# Minibinder variants against an EVE domain-containing protein

The target was an EVE domain-containing protein from Gammaproteobacteria.

Target sequence: MRTIFWRVAYEDEQLGEILKSKALVLPDLSRWPIAKNKNEEKIVSELKVGHFVLMANFNPNNEIGTVKGVGKITKNDVGSVEVEWKRPIPSWSLTPNAQGGVQEWRNEGVFCFDAEPAKRYKLQALTSKLFTAHNK

Starting binder sequence: DEELEELFDEADDAYEKYVNDFDGDEDDFFEKMKSLYKSYLSKSKKGSISEDDFAKYIFDKYGTDDEEAFIAYFKSRLQ

Predicted structure:
């Protein structure tokens, strides 16, 4: 079974409180063009314990996805999604214009990475290092 | 070398507070790293580690896959 990674967009001014809340907060899905982003209940039902979430915003000018929070889902009780958050430093820069998926980044506030993009971005290696680097 | 051990201990603590406790933003983190390194230099009698060595320490423990990019970026934030 491969590790599952999600991209979740966020409002800049809300990120700090989301991370401190130790919960997942989805963006306002009605502001995104792709129809599947309009059914929050369905999206939450697909989130499972052990999935990872990248809190990442897309810059349309340079087409870079910047990840400023990474979480491991620890619980999902009927839409109450608990997350162990960590903040990478520096933030991660993902390049969908070079590695695929630009339309998902542009048009969807929440999406699950397909296997090939997850491999090309080396998400497993990045998340593994982030979550083990703090064991002193 | 007590000064070097203190530098590493304080850098590790600052990293932990940023990554796990969400204290401050990225600029605050790097200003702290800069302050720690400059303090270390002022106390070190001889044999201080270079900016490269300090950046390498952080990369080896906490960094991403791209070592060259990380070291260059980290060093630029120490200026």
């Amino acid at each position: 079974m491969r590790t599952i990674f999600w991209r979740v967009a966020y409002e800049d001014e809300q990120l700090g409180e989301i991370l401190k809340s130790k919960a997942l907060v989805l963006p306002d899905l009605s502001r995104w063009p792709i129809a599947k982003n309009k059914n929050e209940e369905k999206i939450v039902s697909e989130l499972k314990v052990g999935h990872f979430v990248l809190m990442a915003n897309f810059n349309p000018n340079n087409e870079i996805g910047t990840v400023k929070g990474v979480g491991k889902i620890t619980k999902n009780d009927v839409g109450s999604v608990e997350v162990e958050w960590k903040r990478p430093i520096p933030s991660w820069s993902l390049t969908p214009n070079a590695q695929g998926g630009v339309q998902e980044w542009r048009n969807e506030g929440v999406f699950c990475f397909d296997a090939e993009p997850a491999k090309r971005y080396k998400l497993q290696a990045l998340t593994s290092k982030l979550f083990t680097a703090h064991n002193k | 070398d007590e000064e070097l051990e203190e530098l590493f201990d304080e850098a590790d603590d600052a990293y932990e507070k940023y990554v796990n406790d969400f204290d401050g933003d990225e600029d605050d983190f790097f200003e702290k790293m800069k302050s720690l390194y400059k303090s270390y230099l002022s106390k070190s009698k001889k044999g201080s580690i270079s900016e490269d060595d300090f950046a390498k320490y952080i990369f080896d423990k906490y960094g991403t896959d791209d070592e060259e990019a990380f070291i260059a970026y980290f060093k630029s934030r120490l200026q």

All structures and effects described here were predicted computationally, and binding was never measured.

## 1. F22D

Binder loop residue F22 lay against target L19, K20, W85, K86 and R87. Swapping it for aspartate was predicted to impair binding severely relative to the starting design, the initial reference. The variant could not be placed reliably, probably because a short, charged side chain suits this patch's nonpolar surfaces poorly.

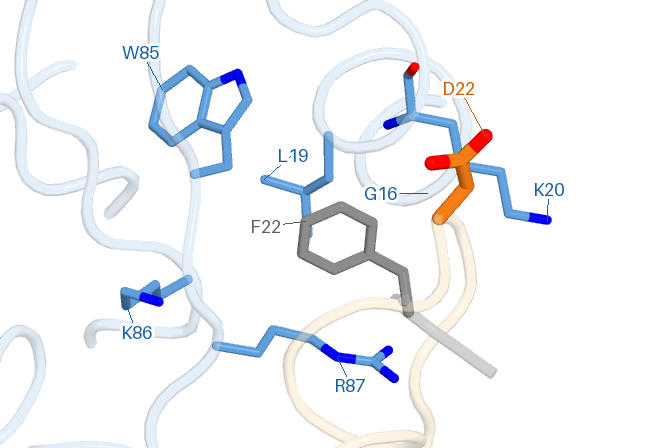
F22D overlaid on the reference pose, with the old side chain gray, the new one orange and target residues, including L19, W85 and R87, blue. In every panel, a dashed line is a polar contact in that particular model; the description keeps to bonds found in a majority of the models.

## 2. F22L

Leucine replaced the same ring on the target's L19/W85 patch. Predicted binding was essentially unchanged, and the reference stayed. L22 kept the ring's partners except target K20, while contacts around target I89 rearranged. An aliphatic side chain apparently sufficed in this background.

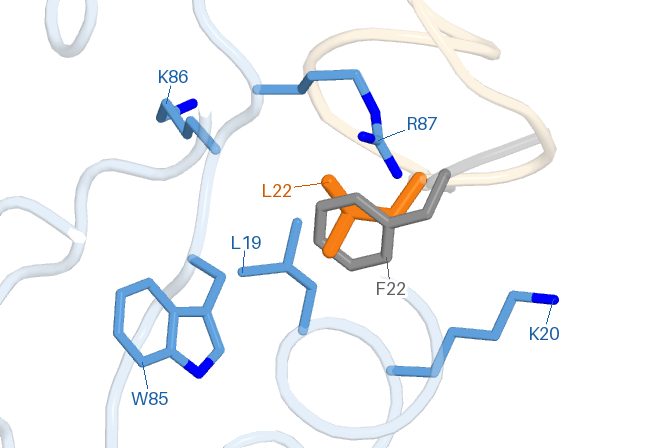
F22L beside target L19, K20, W85, K86 and R87.

## 3. F22L and G24I

This variant paired F22L with a swap at binder loop residue G24, whose backbone hydrogen-bonded to target R87. The pair was computed to be highly unfavorable, and no dependable binding mode emerged. Since F22L alone was neutral, G24I was the likely cause, perhaps because a branched residue restricts the loop's shape.

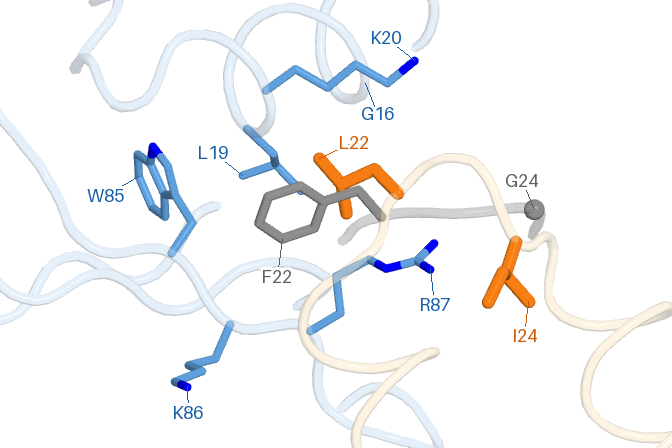
F22L and G24I with target L19, K20, W85 and R87.

## 4. F22W

Tryptophan took the place of binder F22 against target L19, K20 and W85 through R87. The swap was predicted to destabilize the complex. W22 only grazed target K20 and R87, and binder Y18 and D23 lost their backbone hydrogen bonds to R87. The larger ring seemed to fit poorly, and new contacts elsewhere did not compensate.

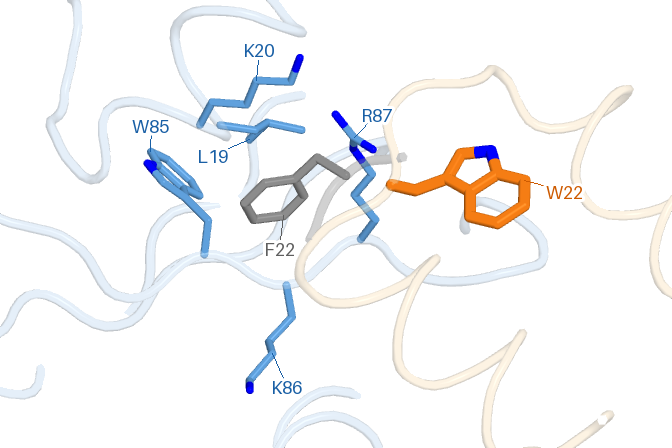
F22W near target L19, K20, W85 and R87.

## 5. Y62T

Binder loop residue Y62, which brushed target K129, A133 and H134, became threonine. The predicted effect was strongly negative, leaving the binder's position uncertain. Such light contacts do not explain the loss, though threonine's branching may have disturbed the loop.

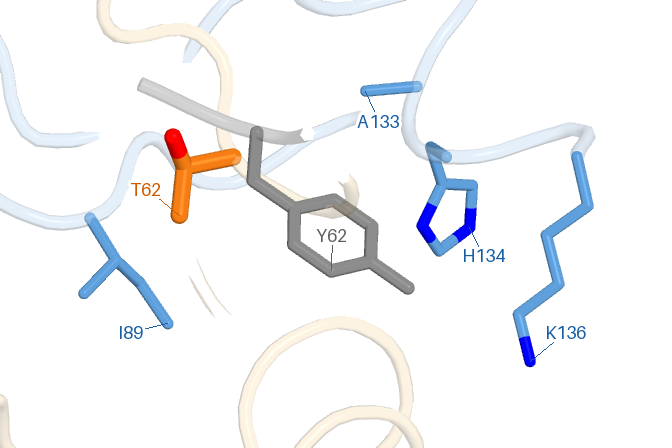
Y62T with target I89, A133, H134 and K136.

## 6. D23E

Binder loop residue D23, hydrogen-bonded through its backbone to target R87, was lengthened to glutamate. This was predicted to improve binding, and the variant became the reference. E23 made the same bond, so the contacts leave the gain unexplained. A longer acid might sit more favorably near the positively charged arginine.

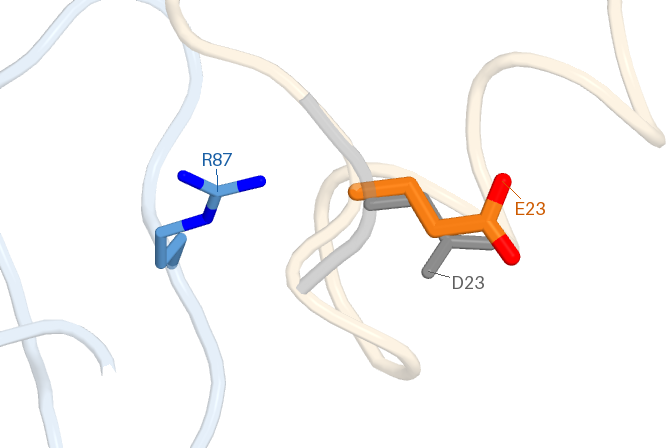
D23E beside target R87.

## 7. K61Y and Y62S

Two neighboring binder residues changed: K61 in helix 3, which skimmed target A133, and Y62, which rested on A133 in this reference. Together the swaps were predicted to stabilize the complex, and both were carried forward.

Y61 lay against target A133 and H134, while S62 made only glancing contacts. Binder G63 traded its hydrogen bond to target K129 for backbone bonds to I89 and W92, and binder D65 gained a salt bridge to target K122. The new ring may have added packing while serine let the loop settle, but neither swap was tested alone.

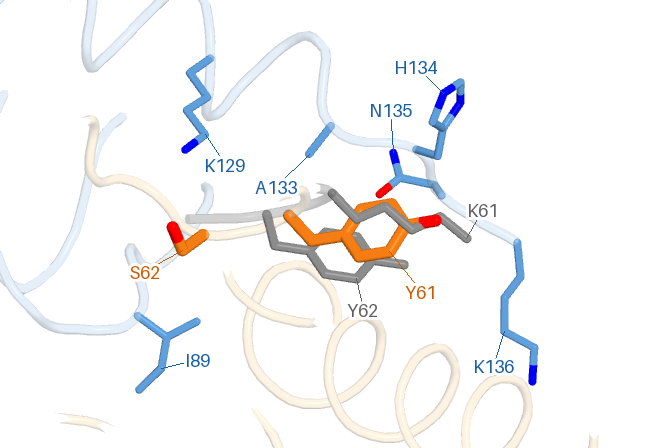
K61Y and Y62S with target I89, K129, A133 and H134.

## 8. E23D

Binder E23, with its backbone bond to target R87, reverted to aspartate. The reversal was computed to be unfavorable, so glutamate stayed. D23 scarcely reached R87, and binder Y15 lost contact with target A133, supporting a preference for the longer acid.

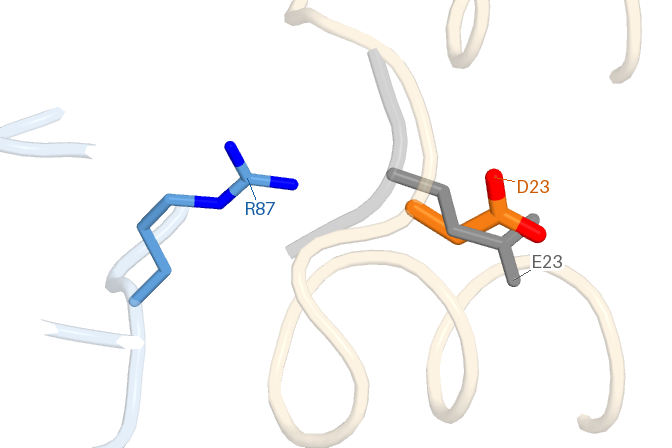
E23D beside target R87.

## 9. F70L

F70, in binder helix 4, sat against target P90 and was swapped for leucine. The variant was predicted to destabilize the complex greatly. L70 hardly met P90, binder E23 lost its bond to target R87, and binder E26 came off target I89. Aromatic rings stack well on proline, an interaction leucine probably could not replace.

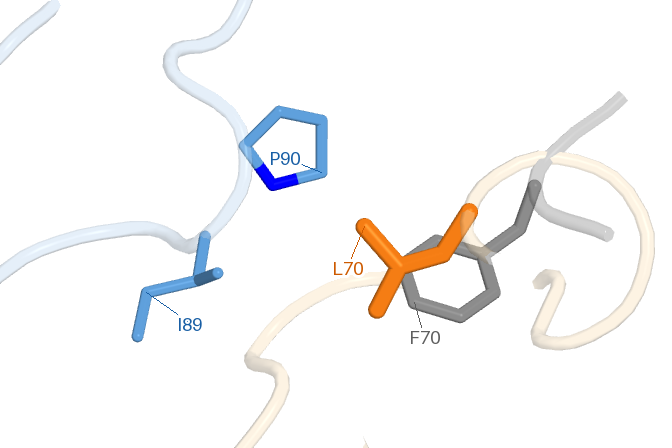
F70L with target I89 and P90.

## 10. G24W

Tryptophan replaced binder G24, a backbone partner of target R87. The predicted effect was sharply negative. W24 kept that hydrogen bond, but binder E23 lost its own, and binder V19 no longer packed against R87. Taken with the G24I variant, this suggested that the loop needs glycine's small size or flexibility.

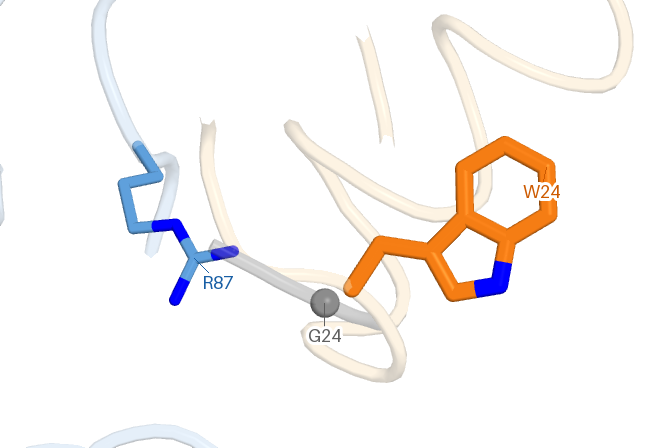
G24W beside target R87.

## 11. D65E

Binder loop residue D65, salt-bridged to target K122, became glutamate. The swap was computed to be neutral and was not kept. E65 only brushed target K122, A125 and L126, and binder G63 lost its bond to target I89. The salt bridge therefore appeared dispensable.

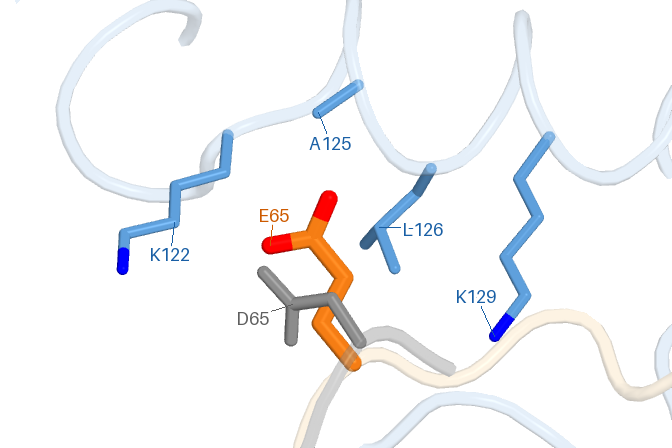
D65E with target K122, A125, L126 and K129.

## 12. F22G and Y61K

This variant removed two binder rings, F22 from the target's L19/W85 patch and Y61 from target A133 and H134. It was predicted to impair binding. The binder shifted, with G22 forming a backbone hydrogen bond to target R87, K61 making little contact and D65 pairing with target K129. Lost aromatic packing was a plausible cause, though the cost could not be divided between the swaps.

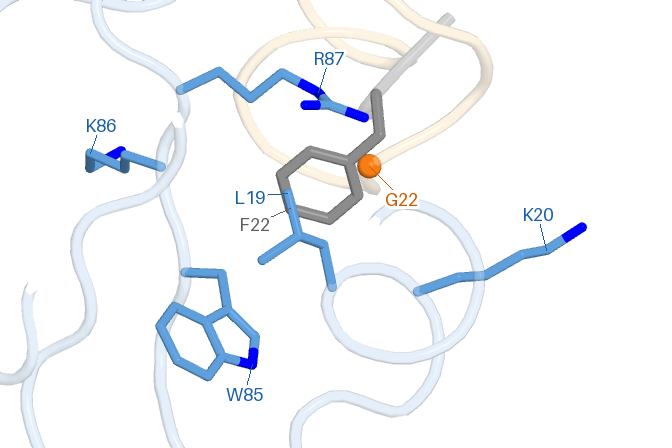
F22G near target L19, K20, W85 and R87.

## 13. F22V and F59D

Valine replaced binder F22 on the target's L19/W85 patch, and aspartate replaced F59 in binder helix 3, whose backbone bonded to target K129. The combination was computed to be very unfavorable and gave no trustworthy placement. Valine may have been too short, or the new charge may have disrupted the binder's own packing.

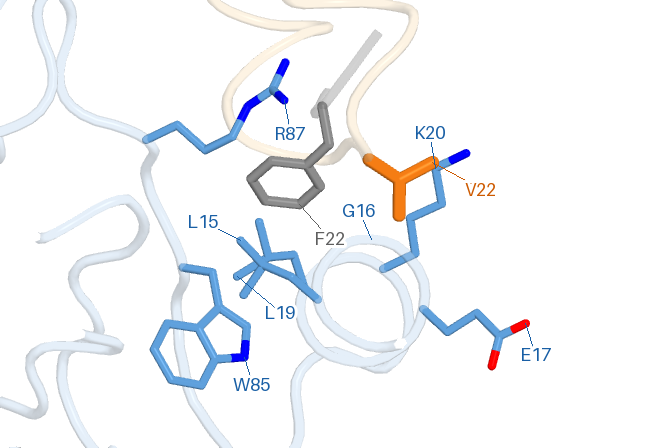
F22V overlaid on the reference pose, near target L19, K20, W85 and R87.

## 14. D13L

D13, in binder helix 1, had no consistent target partner and was changed to leucine. Predicted binding stayed about level, and the reference was retained. L13 found no lasting contact either, which probably explains the tolerance.

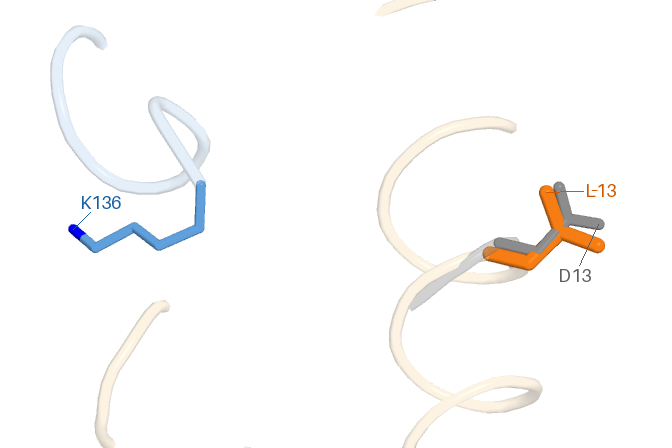
D13L with target K136.

## 15. F22L

Leucine again replaced binder F22 against target L19, K20 and W85 through R87, now alongside binder E23, Y61 and S62. The predicted effect was negative. L22 kept target L19, K20 and R87 but lost W85 and K86, and binder G63 lost its bond to target I89. Leucine seemed an unreliable substitute, covering the patch less fully here than in variant 2.

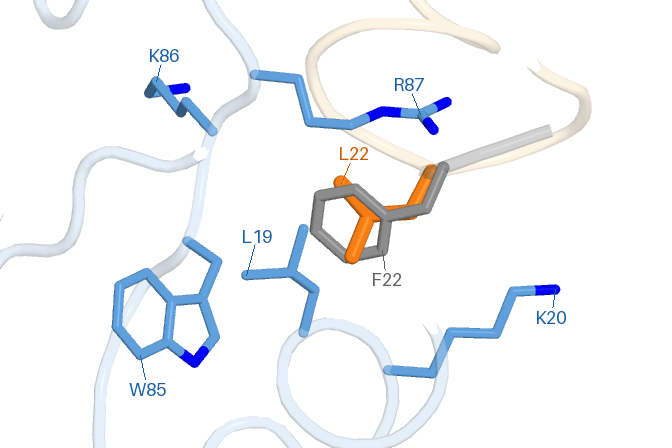
F22L among target L19, K20, W85, K86 and R87.

## 16. D65I

Isoleucine replaced binder D65, the salt-bridge partner of target K122. The swap was predicted to improve binding and joined the reference. I65 nestled against target K122, A125 and L126, although binder Y15 lost contact with target A133. Alanine, leucine and the lysine's hydrocarbon stem offer a nonpolar surface that likely suits isoleucine better than either acid.

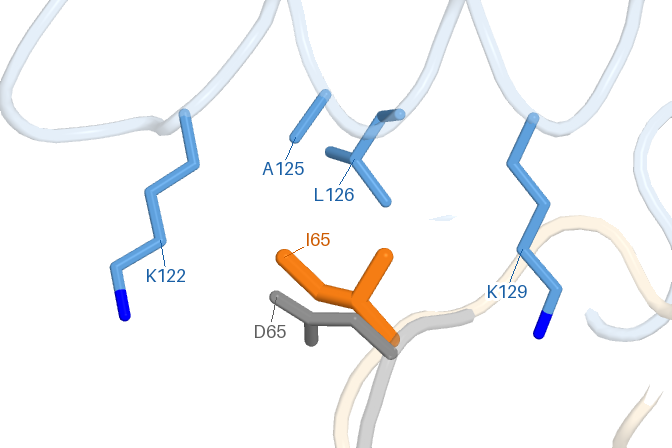
D65I with target K122, A125, L126 and K129.

## 17. F30S

F30, in binder helix 2, pressed against target I89 and was swapped for serine. This was predicted to impair binding heavily. S30 had no persistent target contact, and binder E26 came away from target P90. The small polar residue probably left a gap in the aromatic cluster around I89.

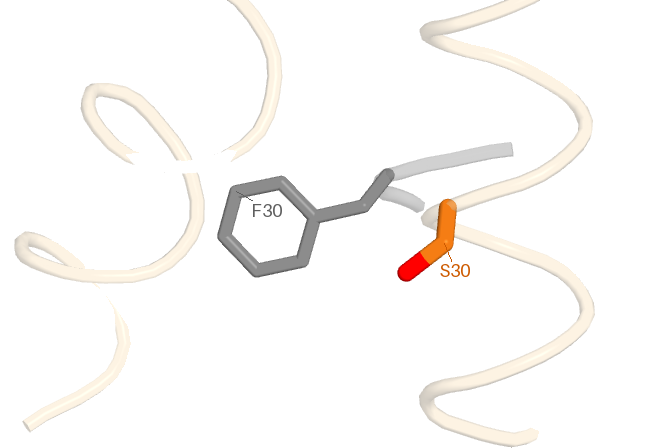
F30S, with the previous binder overlaid on the variant's pose.

## Final design and what the target wants

The best design was variant 16, carrying D23E, K61Y, Y62S and D65I. It was predicted to bind far better than the start, with a confidently modelled interface.

Final binder sequence: DEELEELFDEADDAYEKYVNDFEGDEDDFFEKMKSLYKSYLSKSKKGSISEDDFAKYIFDYSGTIDEEAFIAYFKSRLQ

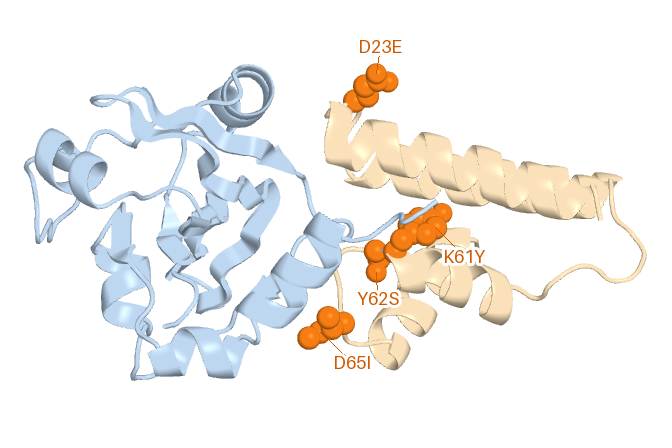
The final complex, with the target pale blue, the binder pale orange and side chains that differ from the start as orange spheres.

The predictions favored a binder that grips the target's R87 to P90 loop with both backbone and aromatic rings. Binder Y18, V19, E23 and G24 made backbone hydrogen bonds to target R87, as binder G63 did to target I89 and W92. Binder Y15, Y18, F29 and F30 surrounded target I89, binder F70 covered target P90, and binder F22 filled the target's L19/W85 patch.

On the binder, the computed preferences were phenylalanine at 22, 30 and 70, glutamate over aspartate at 23, glycine at 24, tyrosine at 61 paired with serine at 62, and nonpolar isoleucine over an acid at 65. The predictions argued against charge or a larger ring at 22, bulk at 24, the lone Y62T swap, and smaller replacements for those three phenylalanines.